# Designing a nanobody against the Aerococcus glycine cleavage H-protein

The target is the glycine cleavage H-protein from Aerococcus, or possibly one domain of it. The site is a patch of strand and loop residues with a hydrophobic middle and a polar rim that includes a short stretch of helix.

Target sequence: MEKVYTDNGLWLTQTADKQVIIGLSKAGQEEFGDISFINYLVDQDLVAGEAFVSIEAEKAVTDILAPLSGKLVGKNEKAEGTPTDLNSDKDNLNWLVAVEPSSAFDPTTFKPEETK

Starting nanobody (a 125-residue VHH): QVQLVESGGGSVQAGGSLRLSCAASGSTIDDYTIGWFRQAPGKEREGVAALLVAYGMPYYANSVKGRFTVSLDNAKNTVYLQMNSLKPEDTALYYCAAGRSVKIGEIKLSAFDYWGQGTQVTVSA

Co-folded model of the target and the binder:
Amino acid sequence: MEKVYTDNGLWLTQTADKQVIIGLSKAGQEEFGDISFINYLVDQDLVAGEAFVSIEAEKAVTDILAPLSGKLVGKNEKAEGTPTDLNSDKDNLNWLVAVEPSSAFDPTTFKPEETK
Amino acid sequence: QVQLVESGGGSVQAGGSLRLSCAASGSTIDDYTIGWFRQAPGKEREGVAALLVAYGMPYYANSVKGRFTVSLDNAKNTVYLQMNSLKPEDTALYYCAAGRSVKIGEIKLSAFDYWGQGTQVTVSA
């Protein structure tokens, strides 16, 4: 599935099994700068509009709000040990979480392209 | 088609560690989930751990969380299972398997298409 985007610097994609992977978009990387620390604020569930991860970066410490609700099925634990992975242009390095969404994922509620 | 070969099995006392290898050939594994399964005598084969290779995303059965770690050496096309704090209950024939459309968080036999022959792990009290 093609990526869709949020205004707060995330990309989203849906797997064949209707799960959603969420990562840090290029716009988000440019907003934050070089990342030195990541701290997951949730263990089990995402709640849309609530912070799920905190990023310490060159320009600020930012709590990133969840773009959808669902059960957390994966976290990028490697990035906790190597936070600079999150500045990569590779999806397999800059992803943040995998989610089983609580309602069917609708990509049309997100942006098809990154915006400033 | 991908072919899988397990190695690294052996005998160890309880509390010990072993590292299993799942070497893949015939295809890169980038598009696969690699799962680790085990089967003790007289029991059904069960899922232990898995790695969604494209994202480096591991997940584990509850019985092994905190003790087992899955990792990838991409250059060697090989997935590892590091088994620490081993218990006699971990004694089994361990298999690796590959599947393409495996649901994240689930380690079900039916989701895996390609299988190795297995490597024996024996943990003595």

Residues are numbered sequentially along each chain, without an antibody numbering scheme. All structures and binding effects here are computed; none is measured.

At the start, the nanobody's CDR2 lays Tyr55 against the target's Ile21, Asp91 and Trp95, with a backbone hydrogen bond to Trp95, while Met57 rests on Trp95 and Ala98. In CDR3, Lys103 lies along the target's Asp17 and Gln19 and forms a salt bridge with Glu100. Ile104 touches the target's Gln19, Ile21 and Val73 and makes a backbone hydrogen bond to Gln19.

Each variant is made from, and compared with, the best design so far, which I call the template. Mutations always refer to the nanobody.

## CDR2 and CDR3 over the hydrophobic patch

Y55A together with I104V is predicted to bind far worse. No reliable pose emerges, so there are no new contacts to inspect. Alanine removes the ring that meets the target's Ile21 and Trp95, and valine shortens the side chain that reaches Val73. Either could matter, and this variant cannot separate them.

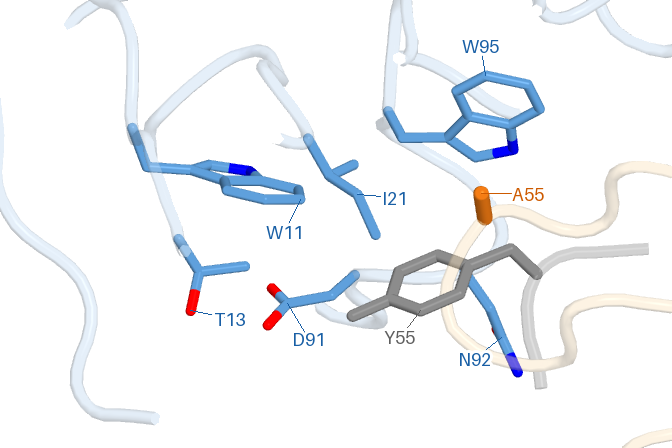
Y55A near the target's Ile21, Asp91 and Trp95, with the old side chain in gray, the new one in orange and target residues in blue. The close-ups each come from a single predicted structure, whose polar contacts are dashed; some don't hold up in repeat predictions, and the text doesn't count them.

With I104N alone, predicted affinity falls sharply, and the complex again cannot be modelled with confidence. Asparagine is close to isoleucine in size, but its amide needs hydrogen-bonding partners. The target's Ile21 and Val73 side chains offer none, so burying it there is probably costly.

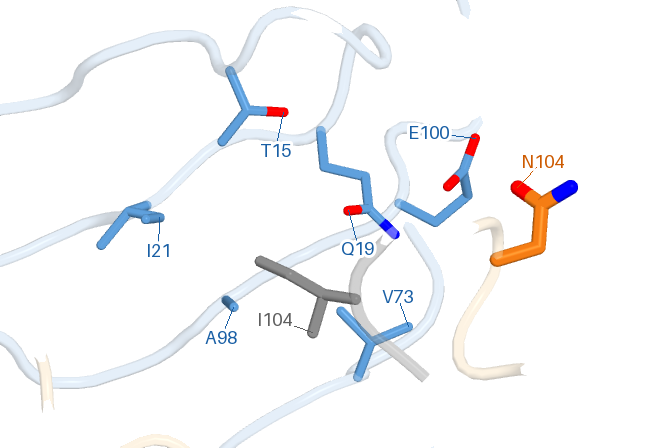
I104N laid onto the template's pose, near the target's Gln19, Ile21 and Val73.

M57I leaves predicted affinity about the same. Ile57 keeps the contact with the target's Trp95 and trades Ala98 for Ile21, while the nanobody's Tyr55 picks up the target's Thr13. This looks like an even exchange of hydrophobic contacts, and the template keeps methionine.

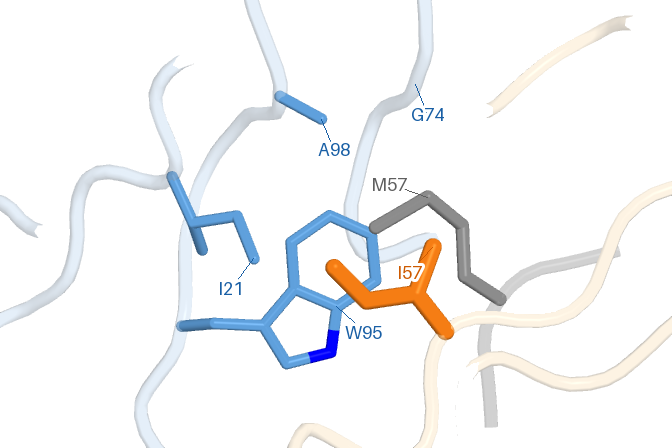
M57I beside the target's Ile21, Trp95 and Ala98.

I104F is strongly disfavored by the calculation, which finds no dependable binding mode. Phenylalanine is hydrophobic too, so that property alone is not enough. A broad, rigid ring may not fit where isoleucine nestles among the target's Gln19, Ile21 and Val73.

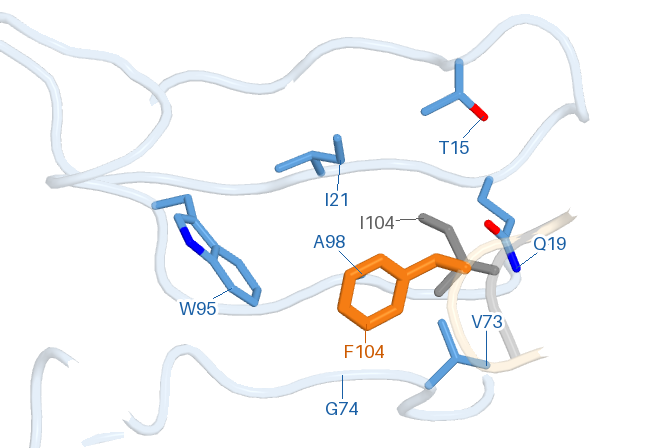
I104F among the target's Gln19, Ile21, Val73 and Ala98.

The Y55F variant is predicted to bind about as well as the template. Phe55 still meets the target's Ile21 and Asp91 and keeps the backbone hydrogen bond to Trp95, though it no longer rests against that residue. The tyrosine hydroxyl therefore seems dispensable. With nothing gained, Tyr55 stays.

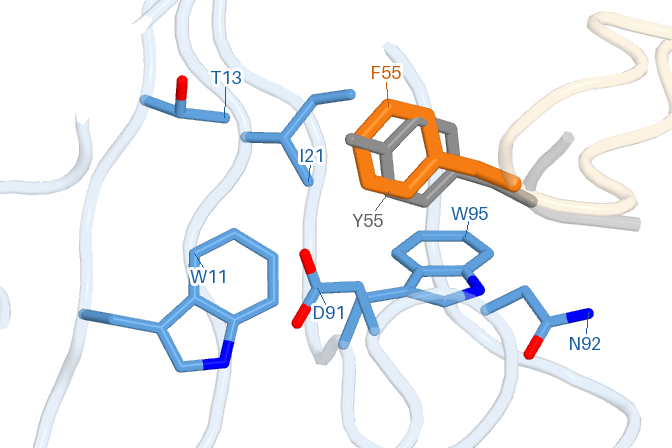
Y55F with the target's Ile21, Asp91 and Trp95.

## CDR2 at the helical rim

G56E is expected to enhance affinity, and it enters the template. Gly56 has no lasting contact with the target, and Glu56 only grazes the target's Asn92, so the contacts do not explain the gain. Replacing glycine can restrict a loop's flexibility, but that is only a possibility here.

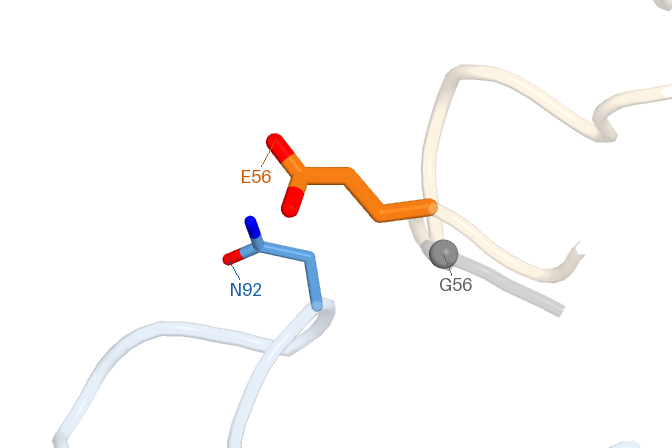
G56E near the target's Asn92.

Adding A54Y gives a design that is predicted to bind better, and this becomes the template. Where Ala54 only brushes the target's Asn92, Tyr54 lies against it and forms a backbone hydrogen bond with it. The neighboring Tyr55 also trades the target's Asp91 for Asn92. A flat ring can stack against an amide, and the larger side chain plausibly seats CDR2 more snugly on this helix.

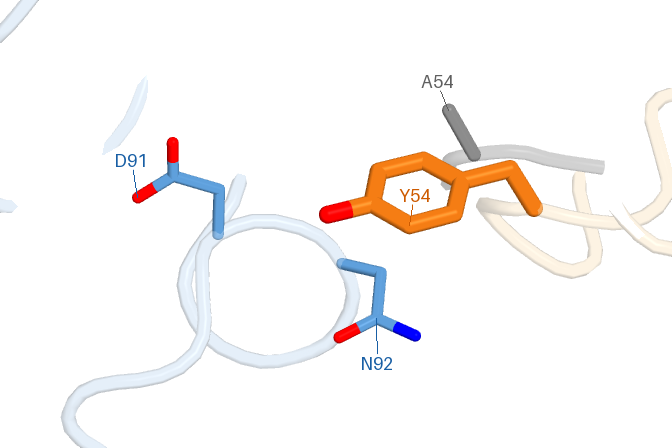
A54Y next to the target's Asp91 and Asn92.

## Around the CDR loops

S101K makes no appreciable difference to predicted affinity and is not kept. In CDR3, Ser101 skims the target's Ala16 and Asp17, and Lys101 skims only Asp17. A lysine near an aspartate looks attractive, but no salt bridge appears, perhaps because both charges remain well solvated.

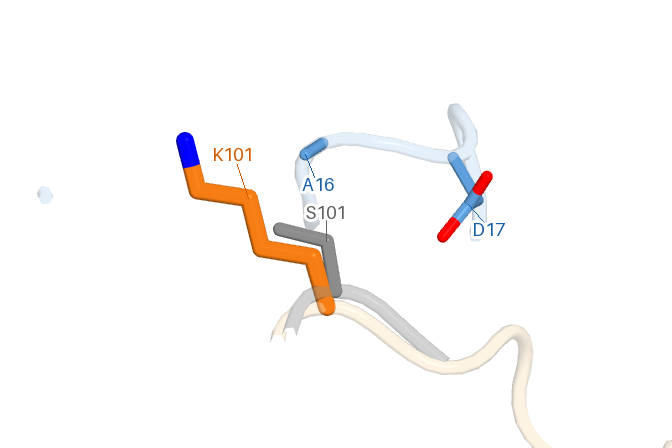
S101K near the target's Ala16 and Asp17.

Back in CDR2, Y55E is expected to be a much weaker binder, and it yields no trustworthy pose. Tyr55 in this template contacts the target's Ile21, Asn92 and Trp95. Glutamate would replace its ring with a negative charge on a largely hydrophobic surface, close to the target's Asp91. Both desolvation and repulsion could count against it.

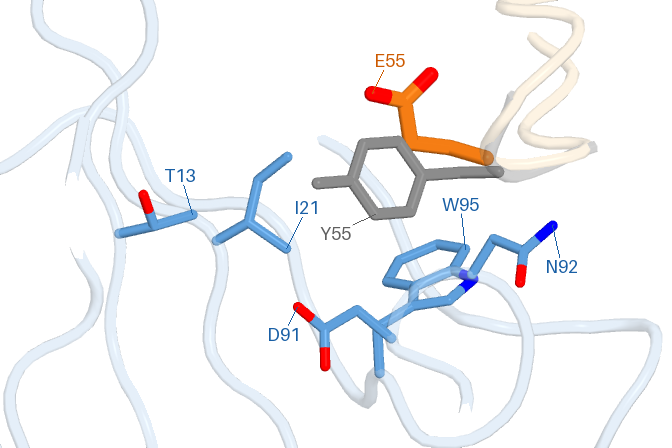
Y55E laid onto the template's pose, near the target's Ile21, Asp91, Asn92 and Trp95.

The pair K108R and L109P is neither favored nor disfavored by the calculation. These CDR3 positions make no sustained contact with the target before or after mutation, which fits the neutral result. The template is unchanged.

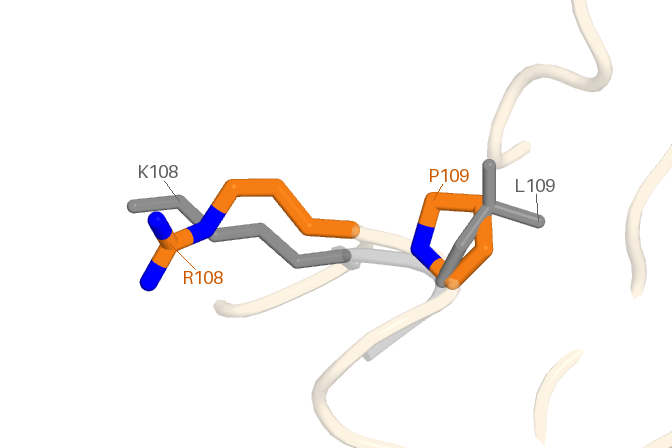
K108R and L109P, with no target residue close enough to be drawn.

L109P by itself also leaves predicted affinity essentially level. Pro109 stays clear of the target, as leucine does, and the loop apparently accommodates its constrained backbone. This suggests that the pair's result does not hide two opposing effects. Leu109 is retained.

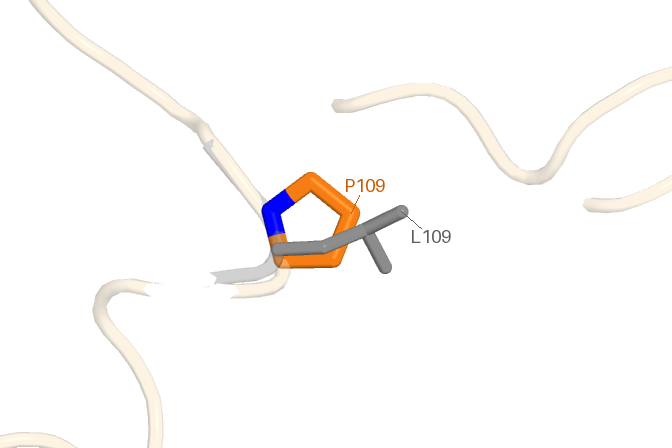
L109P, with no target residue near enough to show.

With I29L and P58G together, predicted affinity rises, and both are carried forward. Position 29 in CDR1 has no stable target contact with either side chain. In CDR2, Pro58 faintly touches the target's Glu77, and Gly58 gives up even that. The contacts offer no explanation. An indirect effect on loop shape is possible, but neither mutation can be credited alone.

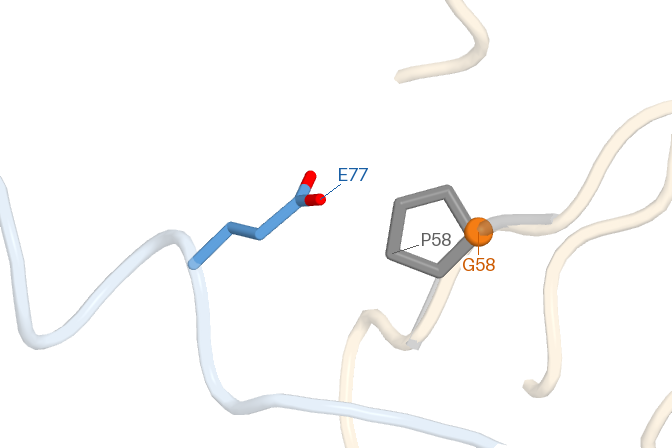
P58G near the target's Glu77.

## The contacts around Trp95 and Asn92

Y55M is predicted to bind far worse than this new template. Met55 reaches the target's Ile21 and Asp91 but loses Asn92 and Trp95, including the backbone hydrogen bond. The loss spreads along CDR2: Tyr54 lets go of the target's Asn92, and Glu56 loses a contact with the target's Lys78 that the template now has. A flexible hydrophobic chain seems unable to brace the loop as the ring does.

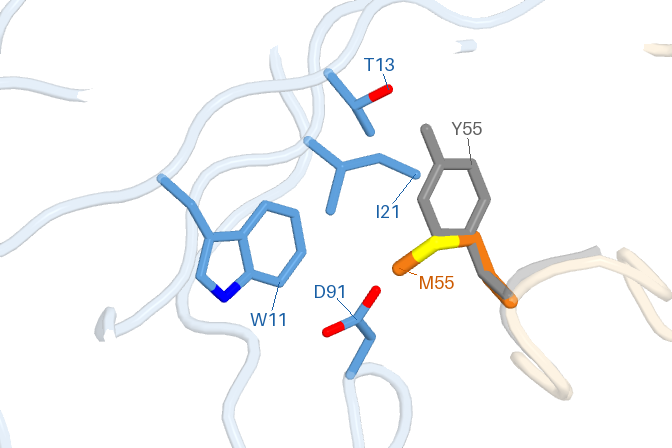
Y55M with the template nanobody laid onto the new pose, near the target's Thr13, Ile21 and Asp91.

Y55A, this time alone, is expected to reduce affinity greatly. Ala55 keeps its contact and backbone hydrogen bond with the target's Trp95 but loses Ile21 and Asn92. The nanobody's Tyr54 leaves Asn92 to meet the target's Thr13 and Ile21 and hydrogen-bond to Asp91, while Glu56 loses Lys78. Tyr54 seems to move into the vacated space without making up for the missing ring. Keeping the Trp95 hydrogen bond is evidently not sufficient.

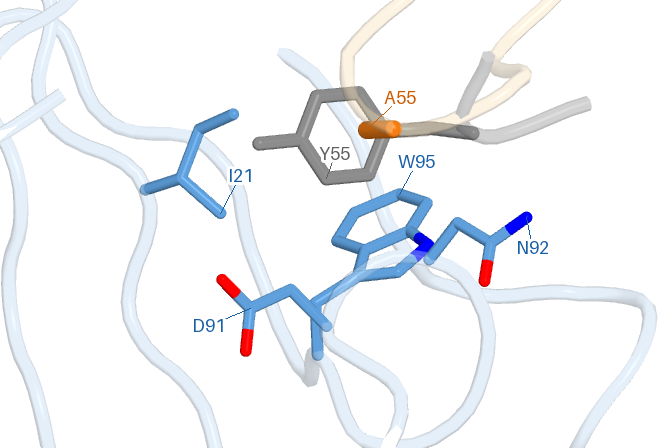
Y55A with the target's Ile21, Asp91, Asn92 and Trp95.

Y54S is expected to be a weaker binder than the template. Ser54 has only a glancing contact with the target's Asn92 and lacks the backbone hydrogen bond. Tyr55 slips from Asn92 back to Asp91, and Glu56 loses Lys78. New contacts from the nanobody's Ile104 to the target's Ile21 and Ala98 do not compensate. Like alanine, serine is probably too small to hold the rim.

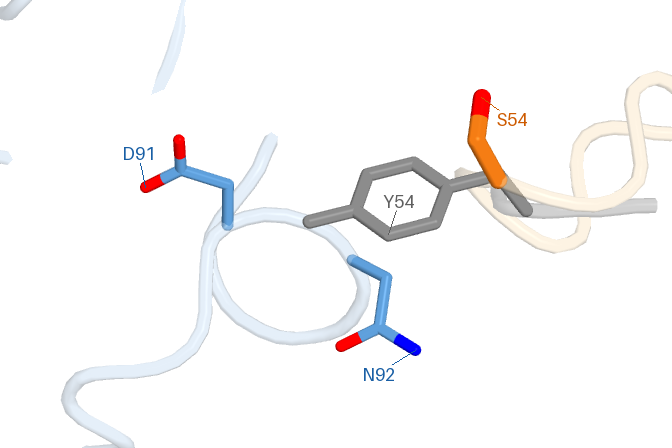
Y54S beside the target's Asp91 and Asn92.

Predicted affinity falls steeply with Y55H. The pose shifts, and His55 retains only the target's Ile21. Tyr54 loses Asn92, Glu56 swaps Lys78 for Asn92, and Met57 gains Ile21. The nanobody's Lys65 even forms a salt bridge with the target's Glu77, but this does not rescue the variant. Histidine is aromatic, yet smaller and more polar than phenylalanine, which suggests that the position needs a large, mostly nonpolar ring.

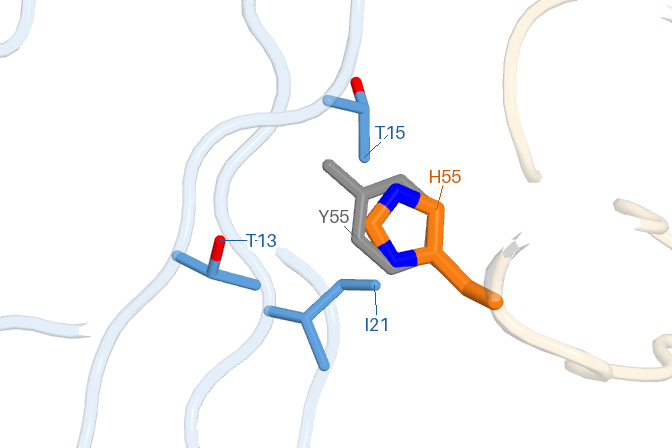
Y55H with the template nanobody laid onto the new pose, near the target's Thr13, Thr15 and Ile21.

The combination of Y54I and I104R is heavily disfavored by the calculation, and no convincing complex results. Ile54 removes the ring that lies against the target's Asn92. Arg104 puts a long, charged side chain where this template's isoleucine meets the target's Gln19 and Val73. The earlier results at position 104 make arginine a reasonable suspect, but the two effects cannot be separated.

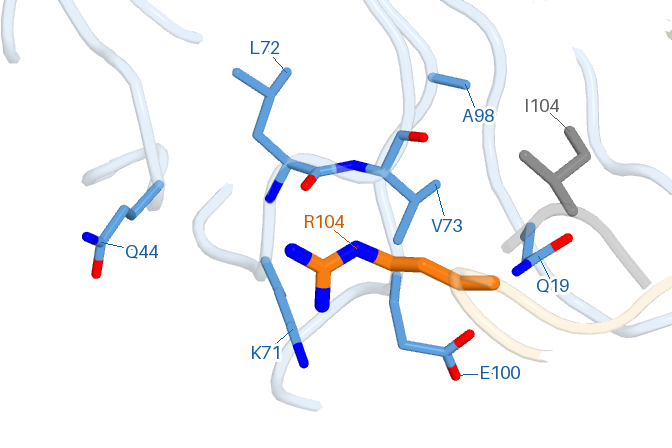
I104R laid onto the template's pose, near the target's Gln19, Val73 and Glu100.

Y54K is predicted to bind worse. Lys54 only skims the target's Asn92, without the backbone hydrogen bond, and Tyr55 again returns to Asp91. Glu56 exchanges Lys78 for a hydrogen bond to Asn92, Ile104 gains the target's Ala98, and Lys103 loses Asp17. Lysine forms no salt bridge with the nearby Asp91, and length alone appears to be no substitute for tyrosine's flat surface.

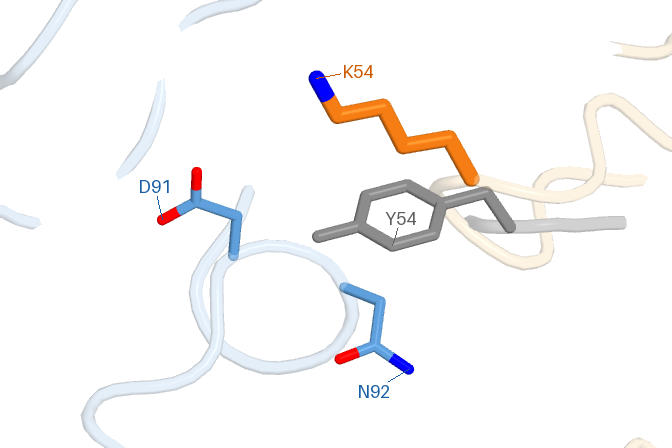
Y54K beside the target's Asp91 and Asn92.

## The interface as a whole

The best design carries I29L, A54Y, G56E and P58G. It is predicted to bind far better than the starting nanobody, and its interface is modelled with confidence.

Its sequence: QVQLVESGGGSVQAGGSLRLSCAASGSTLDDYTIGWFRQAPGKEREGVAALLVYYEMGYYANSVKGRFTVSLDNAKNTVYLQMNSLKPEDTALYYCAAGRSVKIGEIKLSAFDYWGQGTQVTVSA

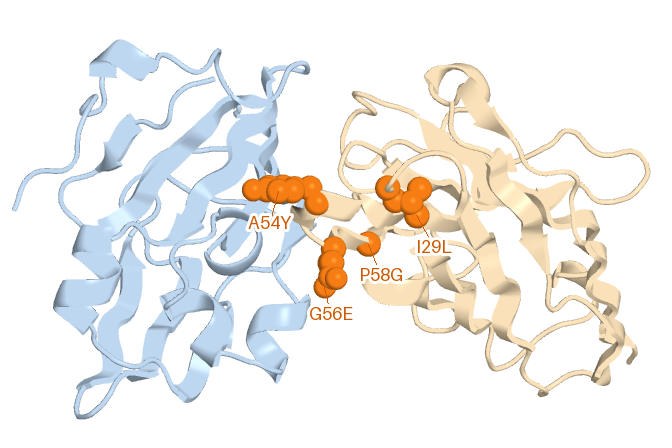
The whole final complex, with the target in pale blue, the nanobody in pale orange and the side chains that differ from the start as orange spheres.

The predictions favor a large, mostly nonpolar aromatic ring at nanobody position 55, over the target's Ile21 and Trp95. Tyrosine and phenylalanine are comparable there in the starting design, whereas alanine, glutamate, methionine and histidine are best avoided. At position 104, they favor isoleucine against the target's Gln19 and Val73, and strongly disfavor both polar asparagine and bulky phenylalanine. Valine and arginine appear there only alongside other mutations, so their own effects are unknown.

On the rim, tyrosine at position 54 is favored over alanine, serine and lysine for engaging the target's Asn92. Glutamate is preferred to glycine at 56, where it ends up against the target's Lys78, and Leu29 with Gly58 is favored as a pair. Position 57 accepts either methionine or isoleucine beside the target's Trp95. Lys103 is never varied, but its salt bridge to the target's Glu100 makes it sensible to keep. The mutations tried at 101, 108 and 109 bring no predicted gain, so the priority is a close fit over the hydrophobic patch, with CDR2 seated against Asn92.